Engineer: The target is a histidine phosphatase family protein from Bacillaceae: MDCYVAVTLFRHGITQANREQTYLGWYDVPITEYAHKTLKALQSSMPSYDYCLSSDLARCRQTVEILCPNLKHMESDAFREMHFGQWEFKTYADLCQDKTYQNWLSDPFSKRPPDGECFADMEKRVMIGWQSLTKTIHHAGHREVLLVTHGGVIRLLLTKLADEARHFWEWQVPHGSGIRLCWTYHNWREGGRCTSLQVVPTMGNENG

The starting binder is a nanobody, numbered sequentially: EVQLVESGGGLVQAGGSLRLSCVASGIYPFFLAVAWYRQPPGNERDWVATIAIGATYYADSVKGRFTVSRDNAKNTLYLQMNSLEPEDTATYYCWDEWISIWGQGTLVTVSS

Computed backbone of the complex, before any changes:
Amino acid sequence: MDCYVAVTLFRHGITQANREQTYLGWYDVPITEYAHKTLKALQSSMPSYDYCLSSDLARCRQTVEILCPNLKHMESDAFREMHFGQWEFKTYADLCQDKTYQNWLSDPFSKRPPDGECFADMEKRVMIGWQSLTKTIHHAGHREVLLVTHGGVIRLLLTKLADEARHFWEWQVPHGSGIRLCWTYHNWREGGRCTSLQVVPTMGNENG
Amino acid sequence: EVQLVESGGGLVQAGGSLRLSCVASGIYPFFLAVAWYRQPPGNERDWVATIAIGATYYADSVKGRFTVSRDNAKNTLYLQMNSLEPEDTATYYCWDEWISIWGQGTLVTVSS
Repeated sequence: MDCYVAVTLFRHGITQANREQTYLGWYDVPITEYAHKTLKALQSSMPSYDYCLSSDLARCRQTVEILCPNLKHMESDAFREMHFGQWEFKTYADLCQDKTYQNWLSDPFSKRPPDGECFADMEKRVMIGWQSLTKTIHHAGHREVLLVTHGGVIRLLLTKLADEARHFWEWQVPHGSGIRLCWTYHNWREGGRCTSLQVVPTMGNENG
Repeated sequence: EVQLVESGGGLVQAGGSLRLSCVASGIYPFFLAVAWYRQPPGNERDWVATIAIGATYYADSVKGRFTVSRDNAKNTLYLQMNSLEPEDTATYYCWDEWISIWGQGTLVTVSS
């Protein structure tokens, strides 16, 4: 099956905030030194991209700069993670006694963190960004695209674009890795779902 | 450095129950988003269940039989498995979404 257009959805390298299990949406923090070294080591096994972009948050910019060292990447705030508002950079322990937070936990898809986004807000923003990206790919004739973004964004896009039904949380998206979505000419031209998925980088057989 | 350690696997008769545990060692005191996967002998890892941000989700094959829970005081997540069937035989792994790590797995064998 021929791959006419490929888009790799790549999750930024891990940050210290991730390791501390904070709510990390729009709060702007860098990847760890460990993540930097790990990403640099895998760069040579990645495809040669003809277009690279990222969310505009530092952790994504740093990741795309490592993975696409020979191209100037583009940035878009459309591909930011969900905005956690006043709960940014806080942990469960910081919030667990807050009644608004407790109510949000019981119904997180219909309720917003204070000053934050609900699922529908993020979905609209991301899908507008995706449509803009597809227009750029059509206009410039790109064939091998890298988008460095966040876990929630990748899961959302996979739910919309993959040809298999999976639950949002069923998609496994490790930090510092990605999923390459491939379209045939017909599926890409018709605005259809991708026809194959490949985990990136291609890992050895690891059972962990 | 954080490690996830699963335990509670073993041999159980069909129709029986087991409770698996996943304990995080290191500096993180609790789980916010975790998934359970299982790898049947000679097969790929399959998703079992996820507990995340106020909700739990289950694969159709385990819905109604398995329950995910957590105990913050013990820094432990549980998978309660009831009405076990031979096809539930697998190595069970926990996966922490927030820090992108796997546990080492615990073997569950369900005899007919």

Analyst: All structures and outcomes here are computed rather than measured, and real binding may differ.

Engineer: What is the expected effect of mutating the binder's tyrosine 28 to phenylalanine, alanine 52 to valine and tyrosine 57 to valine?

Analyst: They are expected to diminish binding. Tyr28 in CDR1 hydrogen-bonds to the target's Arg19 backbone, which phenylalanine cannot do, while Ala52 and Tyr57 in CDR2 rest against target Trp169. The variant has no reliable pose, so the cause is unclear.

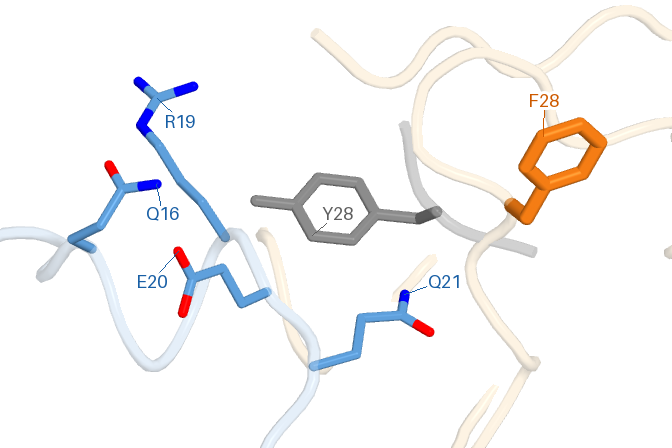
Tyrosine 28 to phenylalanine near target Arg19, Glu20 and Gln21, with the old side chain gray, the new orange and the target blue. These views use one predicted model apiece and draw its polar contacts as dashes; the text goes by what most predictions agree on, which may be fewer bonds.

Engineer: Tell me if leucine 32 to valine, glutamate 97 to glycine and serine 100 to alanine compromise binding.

Analyst: Yes, predicted binding is severely compromised, with no clear placement. In CDR3, Glu97 forms salt bridges with target Arg11 and Arg155, and Ser100 hydrogen-bonds to target His175. The mutations remove both polar groups and shorten CDR1's Leu32, which lies against target Tyr23.

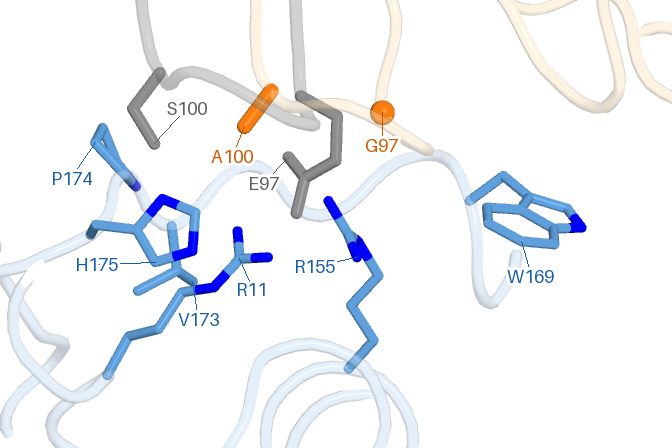
Glutamate 97 to glycine and serine 100 to alanine, near target Arg11, Arg155 and His175.

Engineer: Could isoleucine 53 to glycine give a tighter hold?

Analyst: Yes, a much tighter predicted hold. Ile53 in CDR2 presses against target Trp104, Leu105 and Pro108, whereas glycine only grazes Leu105. Losing bulk may let the loop settle, and the binder's Tyr57 now reaches target Phe109. This becomes the baseline.

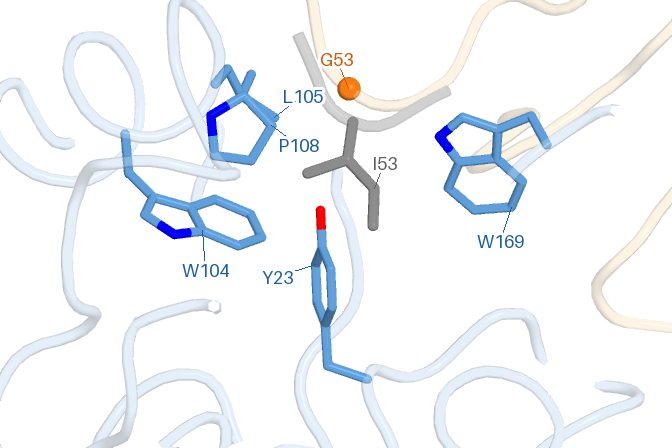
Isoleucine 53 to glycine, near target Trp104, Leu105 and Pro108.

Engineer: Should I expect proline 29 to methionine to boost binding?

Analyst: No, expect a steep decline. Pro29 sits against target Glu20 and Gln21, and the methionine variant cannot be placed confidently. Proline's rigid ring may hold CDR1 in shape.

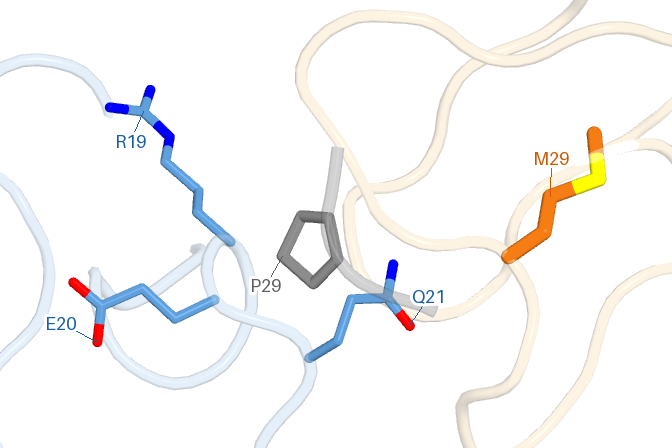
Proline 29 to methionine, near target Glu20 and Gln21.

Engineer: What would glycine 53 to arginine do to binding strength?

Analyst: Probably weaken it greatly, leaving no dependable pose. A long, charged side chain seems ill suited to the hydrophobic patch around target Leu105, where even isoleucine fares worse than glycine.

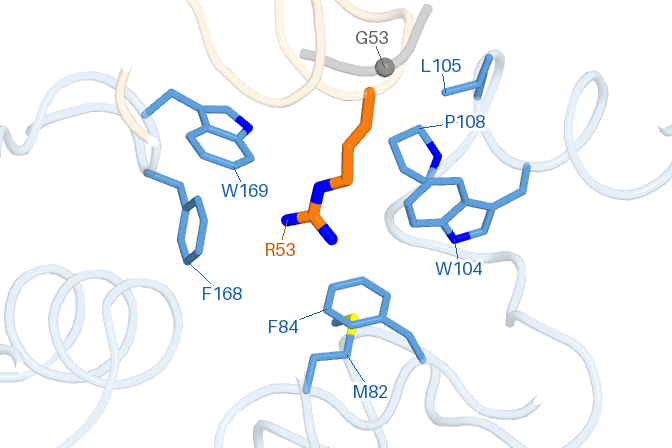
Glycine 53 to arginine, near target Trp104, Leu105 and Phe168.

Engineer: What is expected from leucine 32 to glutamate, aspartate 96 to valine and serine 100 to histidine?

Analyst: Sharply diminished predicted binding, with the pose uncertain. Glutamate brings charge where Leu32 meets target Tyr23, valine cannot make CDR3 Asp96's hydrogen bond to target Gln21, and histidine may crowd target His175. Any could contribute.

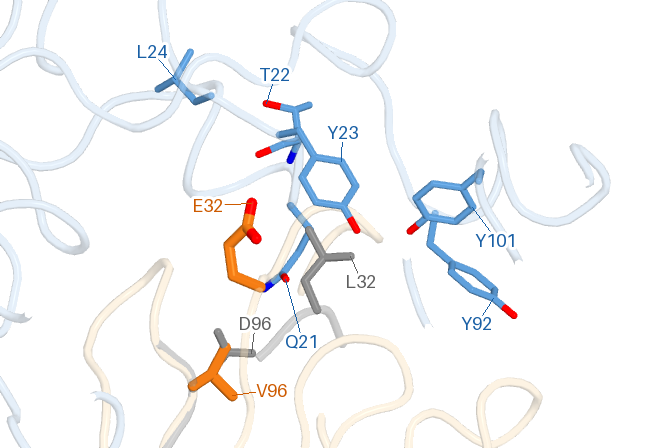
Leucine 32 to glutamate and aspartate 96 to valine, near target Gln21 and Tyr23.

Engineer: Do tyrosine 28 to leucine, phenylalanine 30 to tyrosine and threonine 50 to leucine compromise binding?

Analyst: Yes, heavily, according to the prediction. In the baseline, Tyr28 hydrogen-bonds to target Gln21, Phe30 in CDR1 touches target Tyr92 and Ala93, and Thr50 in CDR2 meets target Trp169. Leucine cannot make that bond, but without a credible pose the mutations' effects are inseparable.

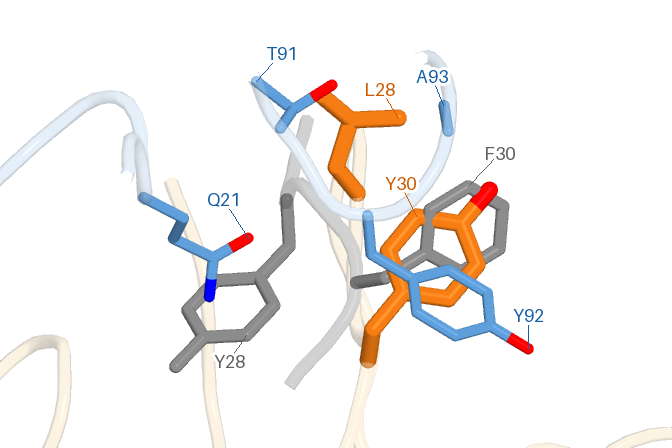
Phenylalanine 30 to tyrosine and tyrosine 28 to leucine, near target Gln21, Tyr92 and Ala93.

Engineer: Could proline 29 to tyrosine, aspartate 96 to histidine and glutamate 97 to aspartate tighten the hold?

Analyst: No, the modelled hold is far looser. Asp97 keeps both salt bridges, but Tyr29 and His96 only brush target Gln21, which also loses its hydrogen bond from the binder's Tyr28. Disruption around that glutamine seems the likelier cause.

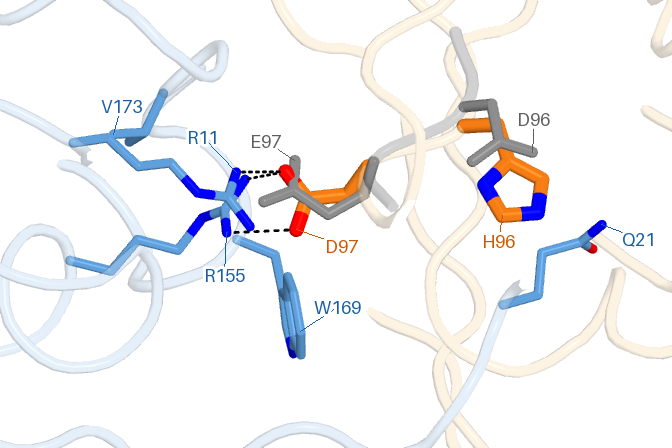
Glutamate 97 to aspartate and aspartate 96 to histidine, near target Arg11, Gln21 and Arg155.

Engineer: Should I expect a boost from aspartate 96 to glycine, glutamate 97 to aspartate and serine 100 to glycine?

Analyst: No, expect a large decline, with no settled pose. The glycines remove side chains that hydrogen-bond to target Gln21 and His175, and may make CDR3 too flexible.

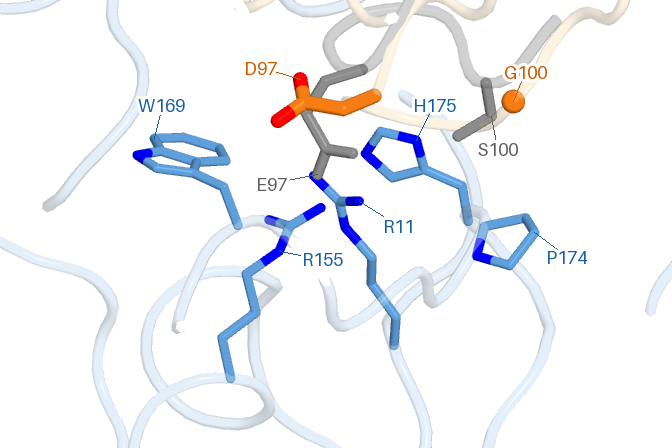
Glutamate 97 to aspartate and serine 100 to glycine, near target Arg11, Arg155 and His175.

Engineer: What would phenylalanine 31 to leucine, leucine 32 to isoleucine and tryptophan 98 to glycine do to binding?

Analyst: Probably strengthen it. In CDR1, Leu31 nestles against target Gln21, which phenylalanine only skims. Ile32 keeps the backbone hydrogen bond to that glutamine and adds contact with target Thr22. In CDR3, Gly98 gives up tryptophan's packing and its hydrogen bond to Thr22, perhaps making room for CDR1. All three carry forward into the baseline, their individual contributions unknown.

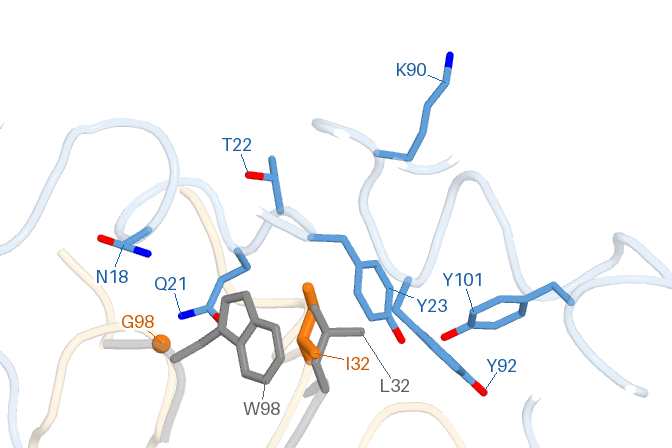
Leucine 32 to isoleucine and tryptophan 98 to glycine, near target Gln21, Thr22 and Tyr23.

Engineer: What is the expected effect of leucine 31 to isoleucine, isoleucine 32 to valine and serine 100 to lysine?

Analyst: They are expected to diminish binding greatly. The binder adopts a different pose: Val32 moves to target Pro108, Phe109 and Trp169, Ile31 leaves target Gln21, and Lys100 ends up there instead of at target His175. These new contacts apparently cannot replace the old.

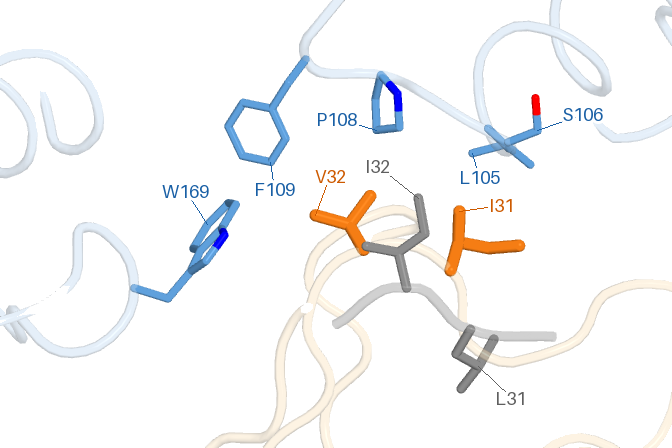
Isoleucine 32 to valine and leucine 31 to isoleucine, near target Leu105, Pro108 and Trp169.

Engineer: Tell me if glutamate 97 to aspartate, glycine 98 to phenylalanine and isoleucine 99 to serine compromise binding.

Analyst: Yes, predicted binding suffers badly, though the salt bridges survive. Phe98 lies against target Thr22, possibly displacing the binder's Ile32, which loses that contact. Ser99 gives up isoleucine's packing against target Ile14 and Arg19.

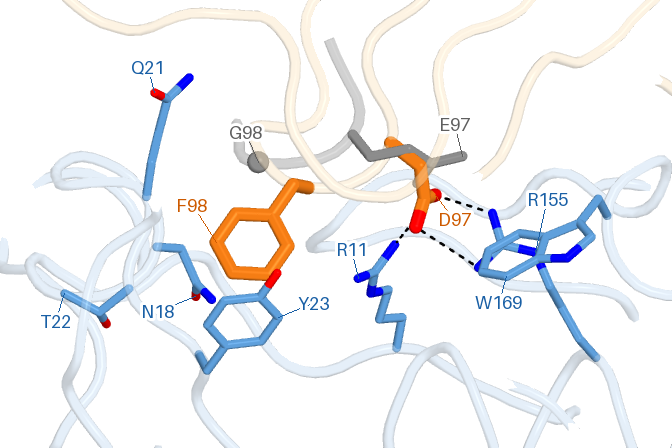
Glutamate 97 to aspartate and glycine 98 to phenylalanine, near target Arg11, Thr22 and Arg155.

Engineer: Could alanine 33 to valine give a tighter hold?

Analyst: No, the predicted hold stays similar. Ala33 in CDR1 has no steady contact, while valine reaches target Trp169. Several binder residues already cover that ring, so another may add little. The baseline keeps alanine.

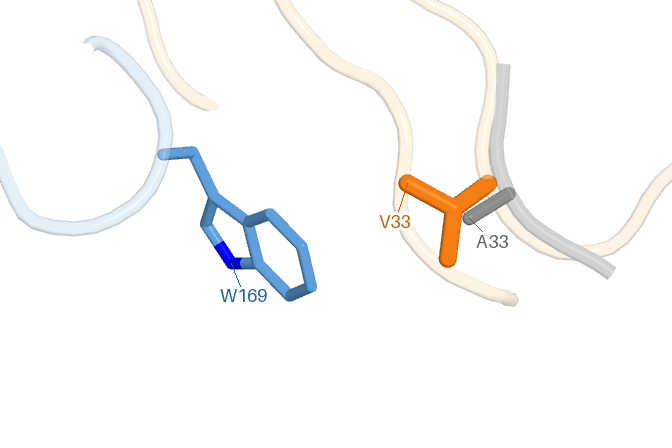
Alanine 33 to valine, near target Trp169.

Engineer: Should I expect tyrosine 28 to histidine, glutamate 97 to arginine and serine 100 to glycine to boost binding?

Analyst: No, expect a major decline, with no trustworthy pose. Arg97 would face target Arg11 and Arg155, plausibly turning attraction into repulsion. The variant also alters the residue against target Arg19 and Glu20 and removes the hydroxyl serving target His175.

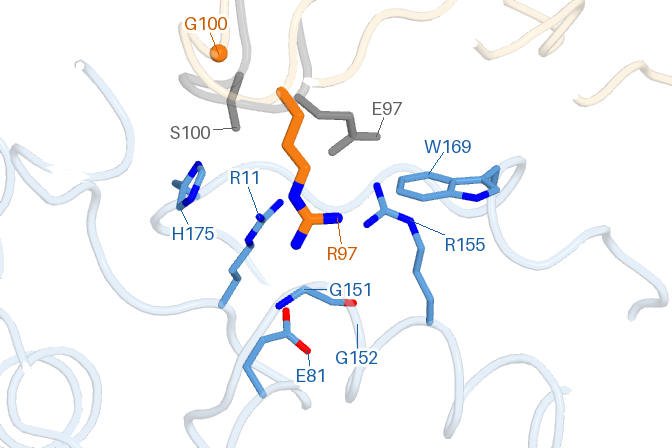
Glutamate 97 to arginine and serine 100 to glycine, near target Arg11, Arg155 and His175.

Engineer: What would isoleucine 32 to serine, threonine 50 to valine and glycine 53 to proline do to binding?

Analyst: Probably weaken it. Val50 still meets target Trp169 and Pro53 rests on target Leu105, but the pose shifts and Ser32 loses isoleucine's contacts with target Gln21, Thr22 and Tyr23. Serine may be too small and polar there.

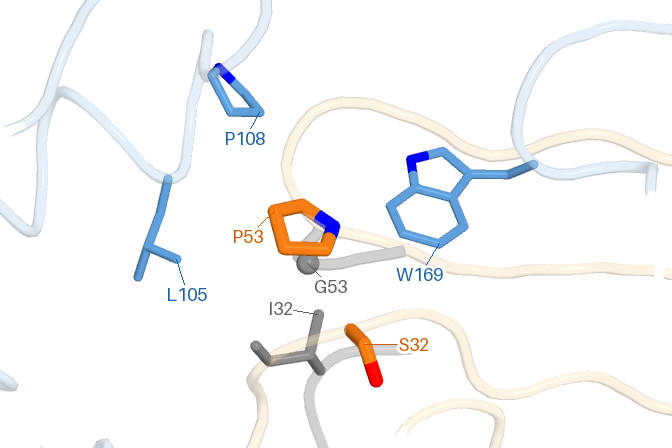
Isoleucine 32 to serine and glycine 53 to proline, near target Leu105, Pro108 and Trp169.

Engineer: What is expected from glutamate 97 to aspartate alone?

Analyst: Essentially no effect on predicted binding. The shorter side chain loses contact with target Trp169 but still bridges target Arg11 and Arg155, suggesting charge matters more than length. The baseline keeps glutamate.

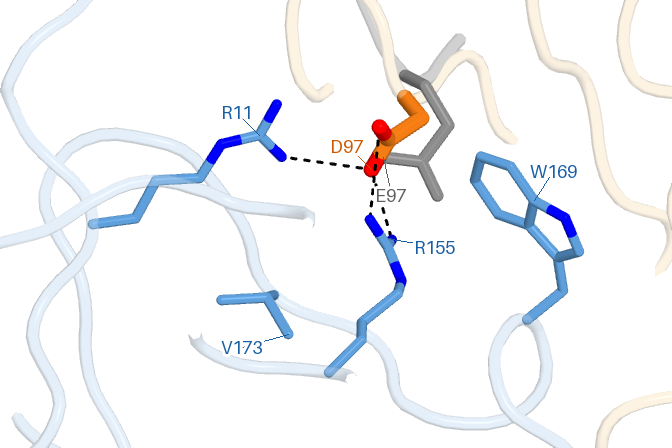
Glutamate 97 to aspartate, near target Arg11, Arg155 and Trp169.

Engineer: Do isoleucine 32 to threonine, aspartate 96 to proline and glycine 98 to alanine compromise binding?

Analyst: Yes, predicted binding falls drastically, and the placement is uncertain. All three positions border target Gln21: threonine offers less hydrophobic surface, proline cannot make aspartate's hydrogen bond, and alanine adds bulk. Their shares are unknown.

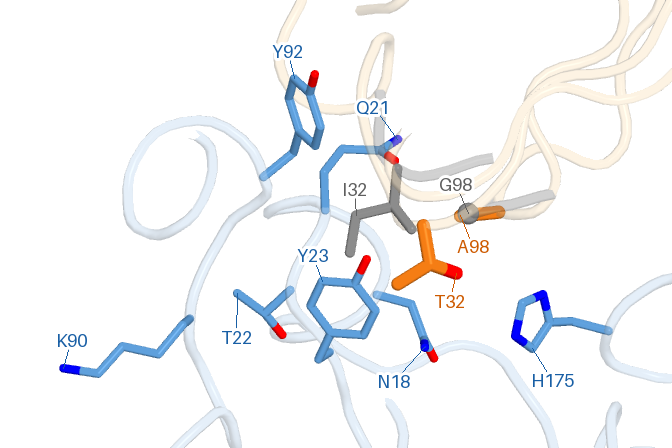
Isoleucine 32 to threonine and glycine 98 to alanine, near target Gln21, Thr22 and Tyr23.

Engineer: Which design comes out best overall?

Analyst: The baseline with isoleucine 53 to glycine, phenylalanine 31 to leucine, leucine 32 to isoleucine and tryptophan 98 to glycine. It has a confident pose and is predicted to bind far better than the start: EVQLVESGGGLVQAGGSLRLSCVASGIYPFLIAVAWYRQPPGNERDWVATIAGGATYYADSVKGRFTVSRDNAKNTLYLQMNSLEPEDTATYYCWDEGISIWGQGTLVTVSS

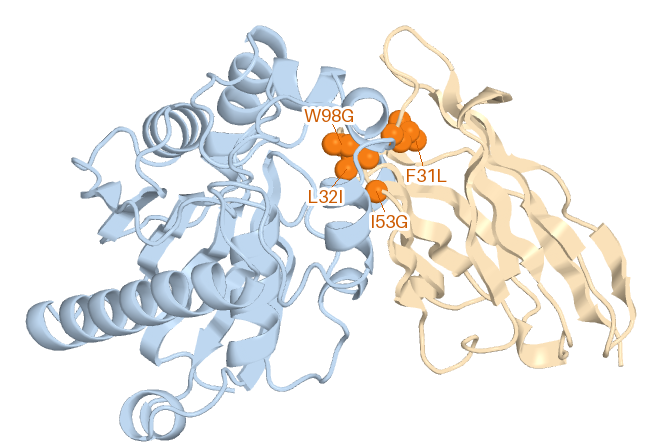
The final complex, with the target pale blue, the binder pale orange and mutated side chains as orange spheres.

Engineer: What does this target want from a binder?

Analyst: The predictions favor an acid at binder position 97, facing target Arg11 and Arg155. Along the target's loop from Gln21 to Tyr23, they favor aliphatic Leu31 and Ile32, with Asp96 as a hydrogen-bond partner and little bulk at 98. Ser100 supplies a small hydroxyl for target His175, Tyr28 and Ile99 pack against target Arg19, and Trp47, Thr50, Ala52 and Tyr57 cover target Trp169. Much of this rests on contacts and grouped mutations, so it is tentative.

Single mutations give firmer guidance: the predictions favor keeping Pro29 and avoiding large side chains at 53, where glycine does best. Variants that remove the negative charge at 97, or replace Asp96 or Ser100, all fare far worse, though always alongside other changes.